# A nanobody against an Enterococcus cupin domain

The target is a cupin type-2 domain-containing protein from Enterococcus. The site lies largely on its β-strands, including the stretch from residue 63 to 68 and residues 55, 57, 71 and 72, with a neighbouring loop at 86 to 88.

Target sequence: MTDKDYEKIDEHTARKVLAYGEQLMVVAIAFNGSPETLELHDHPHEQITYVQEGSFEYVIEETTQILHAGESIYVRPHARHGARCISGKGHLIDAFSPIREDYLTKGE

Starting nanobody: EVQLVESGGGLVQAGGSLRLFCAASGFTVSDFEMAWLRQAPGKRREWVALIMTDGGTIYADSVKDRFTISRDNAKNTVSLQMNSLKPEDTAIYFCARIKNRIVDLWGQGTQVTVSS

Computed backbone of the complex, before any changes:
């Protein structure tokens, strides 16, 4: 059974907005496979990432951490960060405040 | 002073086997997650294998079922058994210690060259 609300981001990742309100958003990121490169990005939103499944190389600025299922990490606003799945398959749960409006479909 | 020293690299023909060793000084390897990484010429460093404090292991897809990471507590070493080697496995192999989720110590590396 395929969850049709997952949006493919690239060859290895897909994203689904799980829930959001006025100030909080929770997003699931599914990983299948691992790219050779880890790309970093930033945004003004505070972020907490929880590893639901798998193991990840997680980079924040100049620091690399290895996170396993059940572990969490905080990303401050504007910090350069990125994650790469090292277990072949994985799932991250990202919480944002404020909400990522760029993840929402155009509403009417 | 804490230190990691890799050894066991060399030239080997495709299909062959090689065993790498990582000797640790100044700390006990079983107290930490330990890893092997590799870097081929012109490419970025990539994860190869990881061994956790409880003995669990994780392997990159490209080496799974061919490579085995293990730990010898009596010798305070971590090793990488590499079987069915391919030219694509040619790289400098590095041993790494993970402390509090962070790679905080690297070895100097050992060269592995696989000829076709």
């Amino acid at each position: 059974m395929t969850d049709k609300d997952y949006e493919k981001i690239d060859e290895h990742t897909a994203r689904k907005v799980l829930a959001y309100g006025e100030q909080l958003m929770v997003v699931a990121i599914a990983f299948n496979g691992s790219p050779e490169t880890l790309e970093l990005h930033d945004h003004p939103h505070e972020q907490i990432t929880y590893v639901q499944e798998g193991s990840f190389e997680y980079v924040i600025e100049e620091t690399t951490q290895i996170l396993h299922a059940g572990e969490s990490i905080y990303v401050r606003p504007h910090a350069r960060h990125g994650a790469r799945c090292i277990s072949g398959k994985g799932h991250l749960i990202d919480a944002f405040s404020p909400i990522r409006e760029d993840y929402l479909t155009k509403g009417e | 002073e804490v230190q990691l020293v890799e050894s066991g690299g060399g030239l080997v023909q495709a299909g062959g086997s090689l065993r790498l060793f990582c000797a640790a000084s100044g700390f006990t390897v079983s107290d930490f997650e330990m890893a092997w990484l590799r870097q081929a010429p012109g490419k970025r460093r990539e994860w190869v294998a990881l061994i956790m404090t409880d003995g669990g292991t994780i392997y990159a897809d490209s080496v799974k079922d061919r490579f085995t990471i293990s730990r010898d507590n009596a010798k305070n070493t971590v090793s990488l058994q590499m079987n069915s080697l391919k030219p694509e496995d040619t790289a400098i192999y590095f041993c790494a210690r993970i402390k509090n989720r962070i790679v905080d110590l690297w070895g100097q590396g050992t060269q592995v060259t696989v000829s076709s």

Nothing here is measured: all structures and effects on binding are computed predictions. Numbering is sequential along each chain, not by an antibody scheme. Each round mutates the parent sequence, the best design so far, and only an improvement replaces it.

## CDR3 and the residues around target His68

Round 1 puts tyrosine in place of binder Arg101 and leucine in place of Ile102. With this variant, binding is expected to fall sharply. In the parent, Arg101 lies against target Gln65, Leu67 and Glu71, forms a salt bridge with Glu71, and hydrogen bonds to the Ser72 backbone, while its own backbone pairs with target Ile66. Tyrosine lacks the charge for that bridge, a plausible cost, but the variant cannot be placed reliably.

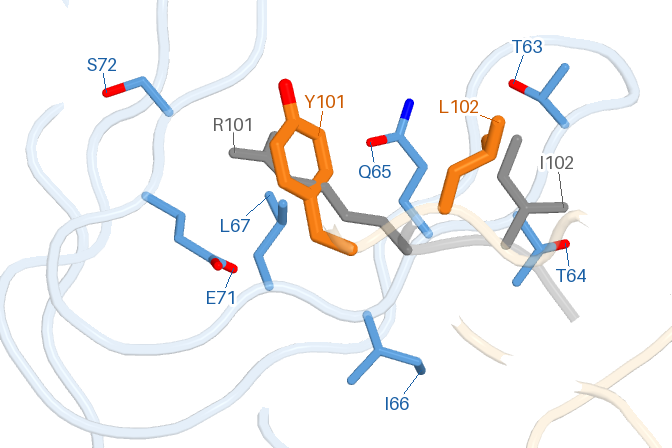
Tyrosine at 101 and leucine at 102 near target Gln65 and Glu71, with old side chains gray, new ones orange and target residues blue. The close-ups each come from a single predicted structure, whose polar contacts are dashed; the discussion ignores those that don't recur across predictions.

Round 2 puts aspartate in place of binder Glu33 and isoleucine in place of Arg101. Our computational screen predicts much weaker binding, with no dependable complex. Glu33, in CDR1, hydrogen bonds to target His68. The shorter aspartate may not reach, and isoleucine offers target Glu71 no polar partner.

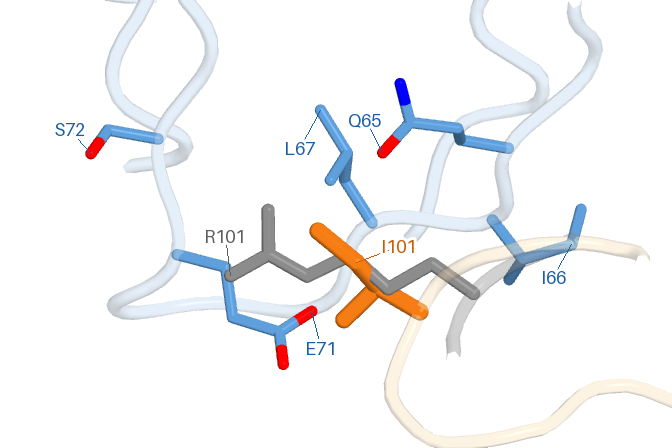
Isoleucine at 101 near target Leu67 and Glu71.

Round 3 puts phenylalanine in place of binder Tyr59 and leucine in place of Arg101. Predicted affinity declines steeply, and the binding mode is uncertain. Tyr59, in CDR2, only grazes target Ile86, so suspicion falls mainly on the lost arginine.

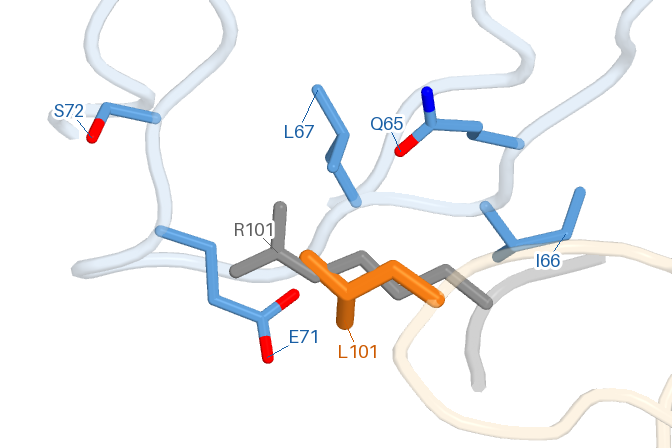
Leucine at 101 near target Glu71 and Ser72.

Round 4 puts methionine in place of both binder Leu50 and Ile98. Were the binder to take these on, the predicted result would be a large loss of binding. Leu50 (CDR2) rests on target His68, and Ile98 (CDR3) on target Ile66. Flexible methionines may fit less snugly, though no trustworthy structure shows this.

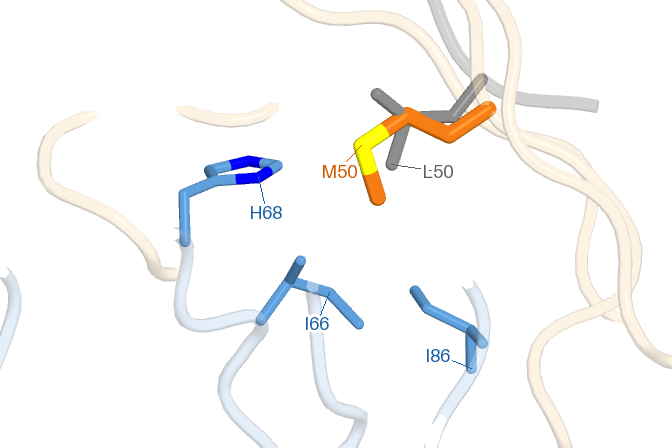
Methionine at 50 near target Ile66, His68 and Ile86.

Round 5 puts valine in place of binder Ile98 and alanine in place of Arg101. Checked in silico, this looks like a downgrade, though milder than the earlier ones. The complex is unresolved, but valine shortens the side chain facing target Ile66, and alanine removes nearly all of the one reaching target Glu71.

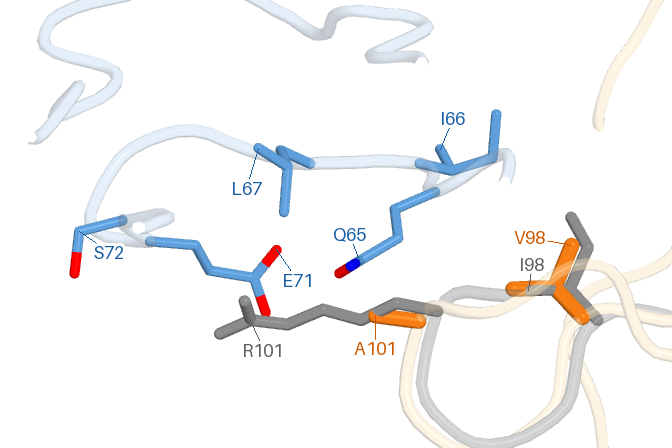
Alanine at 101 and valine at 98 near target Ile66 and Glu71.

Round 6 puts valine in place of binder Ile98 and leucine in place of Ile102. By prediction, the pair seems hardly to matter, and the parent stays. Val98 still meets target Ile66, while Leu102 touches target Thr63 and Gln65 more lightly than isoleucine does. Binder Arg101 loses its salt bridge but gains a hydrogen bond to target Gln65, and binder Val103 pairs backbones with target Thr64. These gains may offset the losses. Since both mutations are tolerated here, replacing Arg101 probably explains rounds 1 and 5.

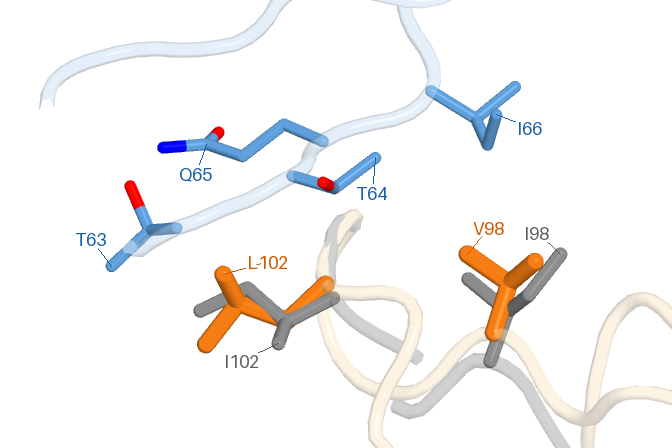
Leucine at 102 and valine at 98 beside target Thr63 to Ile66.

Round 7 puts lysine in place of binder Arg101 and threonine in place of Val103, which brushes target Thr64. Binding is expected to drop far below the parent's, with no reliable placement. Lysine keeps the charge but lacks arginine's flat, multi-donor guanidinium group. Charge alone may be insufficient, although the threonine could also be responsible.

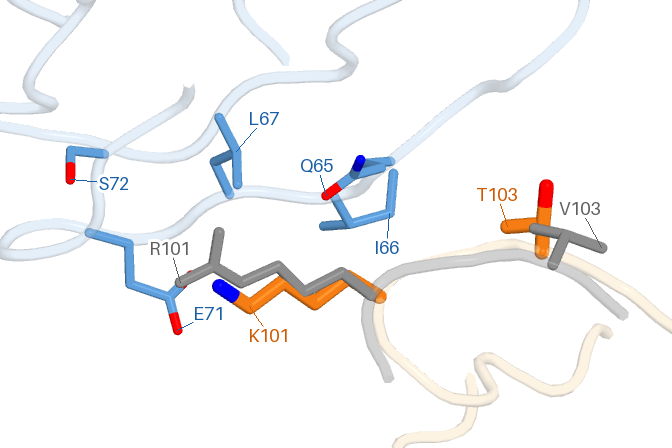
Lysine at 101 and threonine at 103, with target Gln65 and Glu71.

## CDR2 and its neighbours at the interface

Round 8 puts lysine in place of binder Met52 and aspartate in place of Tyr59. The screen predicts stronger binding, and this becomes the parent sequence. Lys52 lies against target His68 as methionine does, its long aliphatic stem presumably serving the same purpose. Asp59, like tyrosine, only skims target Ile86. These contacts neither explain the gain nor assign it to one mutation.

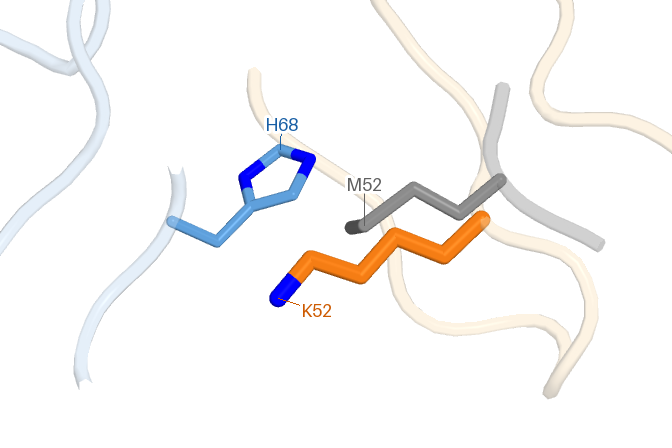
Lysine at 52 beside target His68.

Round 9 puts threonine in place of binder Glu33 and phenylalanine in place of Arg101. Modelled affinity declines heavily, and no clear complex emerges. Threonine is probably too short to copy glutamate's hydrogen bond to target His68, and phenylalanine cannot form a salt bridge with target Glu71.

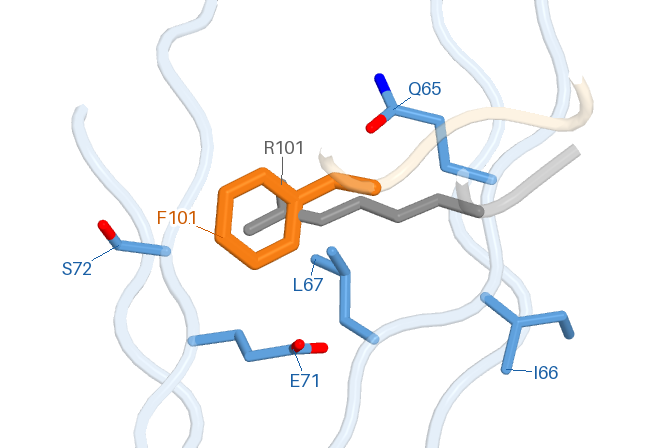
Phenylalanine at 101 near target Leu67 and Glu71.

Round 10 puts glutamine in place of binder Ile58 and valine in place of Asp59. Adopting both would bring a large predicted loss, with the pose left in doubt. Ile58 sits against target Ser87, where a longer, polar side chain may fit poorly. The valine's share is unknown.

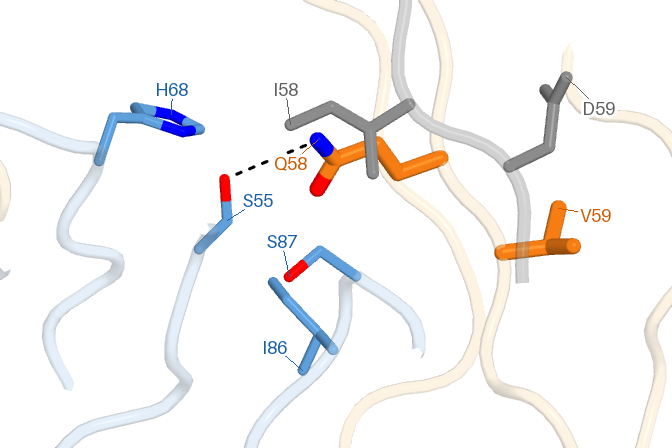
Glutamine at 58 and valine at 59 near target Ile86 and Ser87.

Round 11 puts isoleucine in place of binder Leu50 and tyrosine in place of Ile58. In silico, this looks like a major downgrade. Ile50 keeps the contact with target His68, but Tyr58 leaves target Ser87 and only brushes Ser55. Binder Glu33 also stops resting against His68. The ring may be too bulky here.

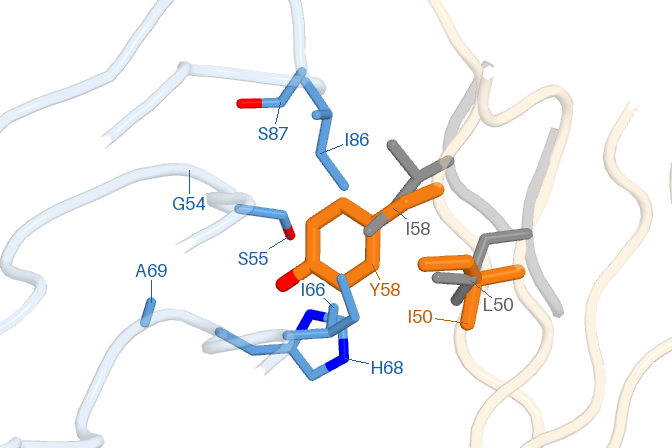
Tyrosine at 58 and isoleucine at 50 near target Ser55, His68 and Ser87.

Round 12 puts isoleucine in place of binder Leu50 and valine in place of Ile58. The pair seems to help predicted binding, and both mutations enter the parent sequence. Val58 nestles against target Ser55 as well as Ser87, while Ile50 lightly touches target Ile66, His68 and Ile86. In the framework, binder Asp61 gains contact with target Gly88, and Trp47 loses its hydrogen bond to target Glu57. Only position 58 differs from round 11, so valine clearly outperforms tyrosine, perhaps because it lets CDR2 settle closer.

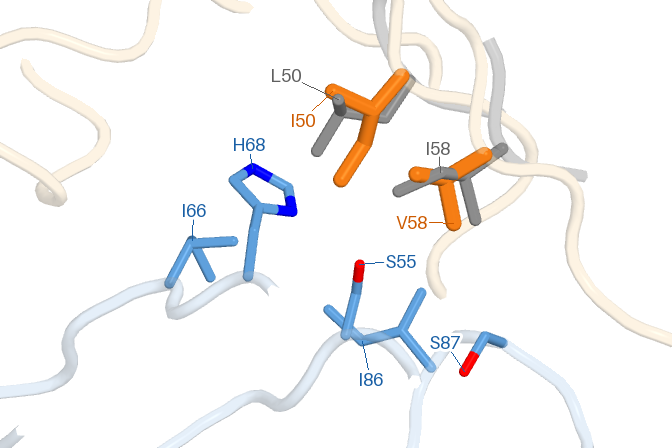
Valine at 58 and isoleucine at 50 near target Ser55, His68 and Ser87.

Round 13 puts proline in place of binder Val58 and methionine in place of Ile98. Binding is expected to decrease greatly, and the pose is undetermined. Proline is compact but may distort the backbone facing target Ser55 and Ser87. Methionine at 98, beside target Ile66, is also suspect after round 4.

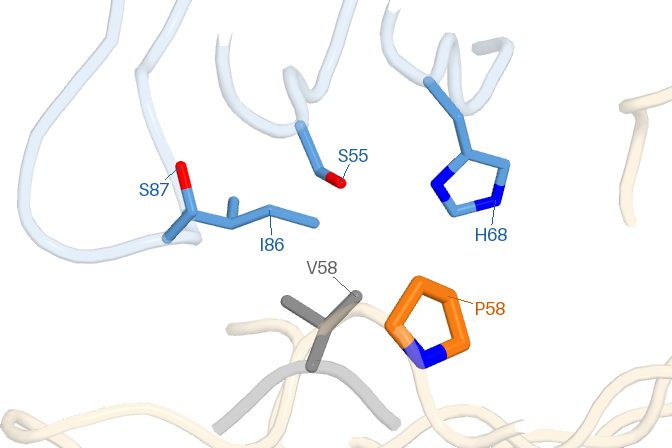
Proline at 58 near target Ser55 and Ser87.

## Both loops along the target strand

Round 14 puts arginine in place of binder Ile50 and threonine in place of Ile102. The screen predicts far weaker binding and finds no convincing arrangement. Arginine brings bulk and charge next to the hydrophobic target Ile66 and Ile86, which may matter more than altering the light contact between binder position 102 and target Thr63 to Gln65.

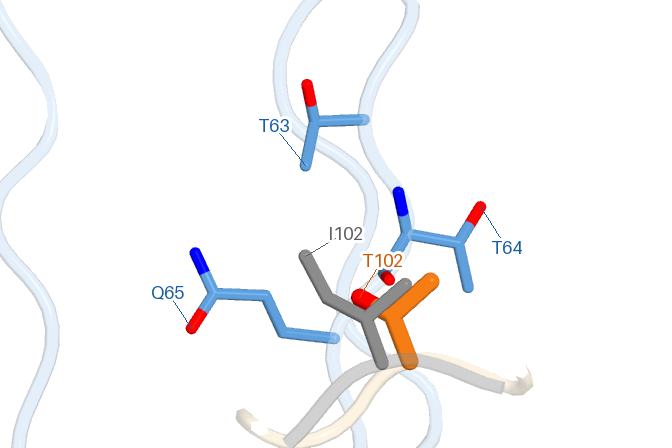
Threonine at 102, laid onto the earlier design's pose, beside target Thr63 to Gln65.

Round 15 puts glycine in place of binder Asp59 and glutamate in place of Arg101. Predicted affinity falls steeply, without a credible complex. Glutamate would probably repel target Glu71, and glycine may loosen CDR2 near target Ile86 and Ser87.

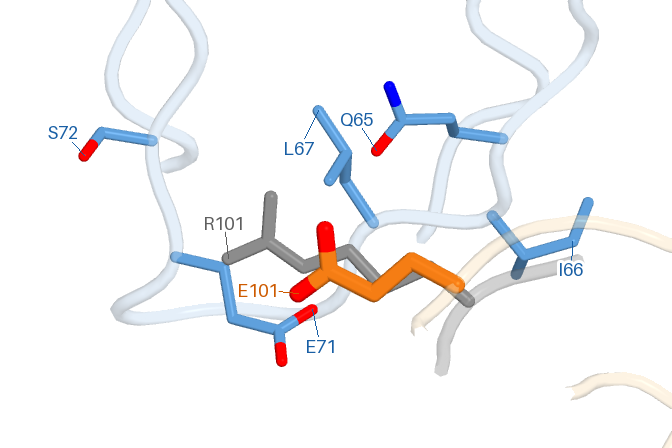
Glutamate at 101 near target Glu71 and Ser72.

Round 16 puts phenylalanine in place of binder Arg101 and glutamate in place of Ile102. Taking on both would mean a large loss of modelled binding. Phe101 keeps the backbone pairing with target Ile66 and still covers Gln65, Leu67 and Glu71, but the salt bridge and the bond to target Ser72 disappear. Glu102 leans on target Thr63, and binder Glu33 no longer rests against target His68. Covering the surface apparently cannot replace arginine's polar bonds, though Glu102 may share the blame.

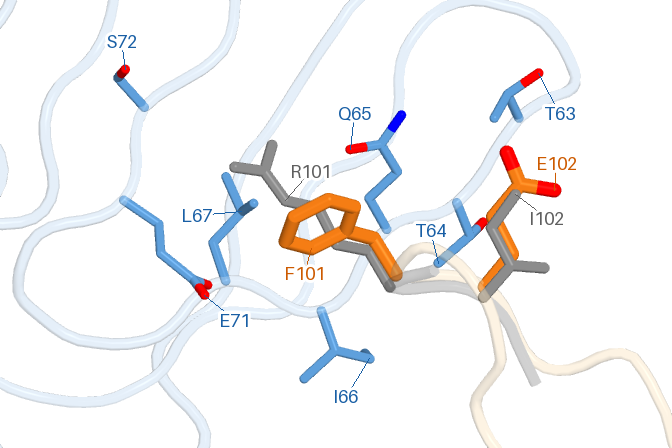
Phenylalanine at 101 and glutamate at 102 near target Thr63, Ile66 and Glu71.

Round 17 puts tyrosine in place of binder Ile50 and serine in place of Lys52. Computationally, this looks like a severe downgrade, with no settled pose. Both parent residues touch target His68. Tyrosine may crowd it, while serine probably falls short.

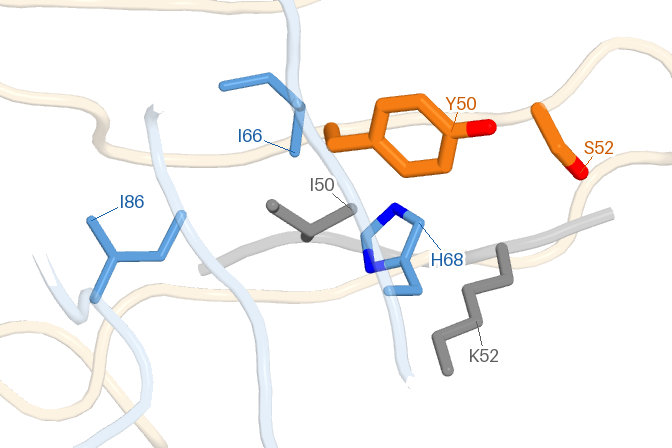
Tyrosine at 50 and serine at 52 near target Ile66, His68 and Ile86.

Round 18 puts aspartate in place of binder Glu33 and glutamate in place of Val58. The pair seems to hurt predicted binding badly, leaving the complex uncertain. Aspartate may again miss target His68, and glutamate puts a long, charged side chain where valine fits against target Ser55 and Ser87.

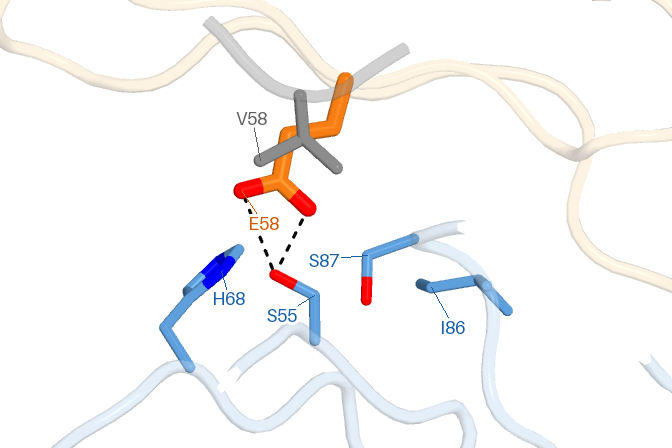
Glutamate at 58 near target Ser55 and Ser87.

Round 19 puts glycine in place of binder Arg101 and phenylalanine in place of Ile102. Binding is expected to decrease sharply, and the binder cannot be positioned reliably. Glycine gives up every side-chain contact around target Glu71, and the ring at 102 may crowd target Thr63 to Gln65.

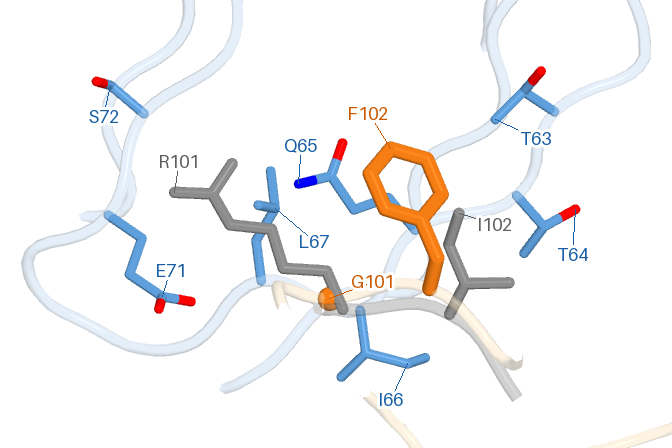
Glycine at 101 and phenylalanine at 102 near target Thr63, Gln65 and Glu71.

## What the target wants

The best design is that of round 12, carrying Ile50, Lys52, Val58 and Asp59. It is predicted to bind far better than the starting nanobody, with moderate confidence in its interface.

Final sequence: EVQLVESGGGLVQAGGSLRLFCAASGFTVSDFEMAWLRQAPGKRREWVAIIKTDGGTVDADSVKDRFTISRDNAKNTVSLQMNSLKPEDTAIYFCARIKNRIVDLWGQGTQVTVSS

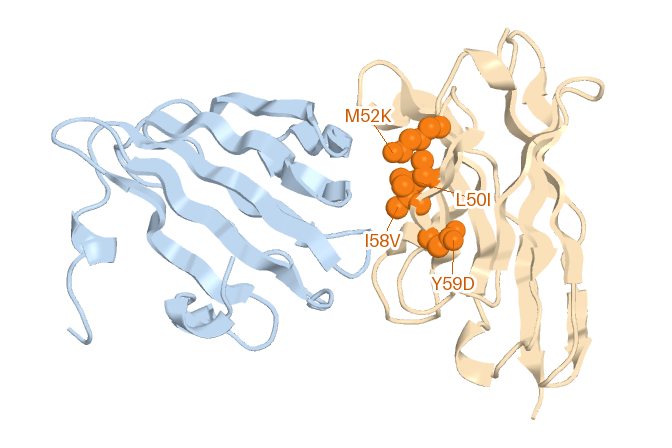
The final complex, with the target pale blue, the binder pale orange and side chains that differ from the start as orange spheres.

The predictions favor arginine at binder position 101, reaching target Glu71 and Ser72 while its backbone pairs with target Ile66. Every variant lacking it fares worse, although each also carries a second mutation. Around target His68, they favor a hydrogen-bonding glutamate at binder 33, a long side chain such as lysine at 52, and a branched aliphatic residue at 50. Binder 58 suits a small, branched valine against target Ser55 and Ser87.

In the binder framework, Trp47 covers target Ile66 and Ile86, and Asp61 meets target Gly88, though neither is tested by mutation. Binder positions 98 and 102 tolerate valine and leucine together.

On this mostly paired evidence, the predictions argue against replacing Arg101, even with lysine, and against shortening Glu33. They also disfavor methionine at 98, long or bulky residues at 50, and aromatic, long polar or proline residues at 58.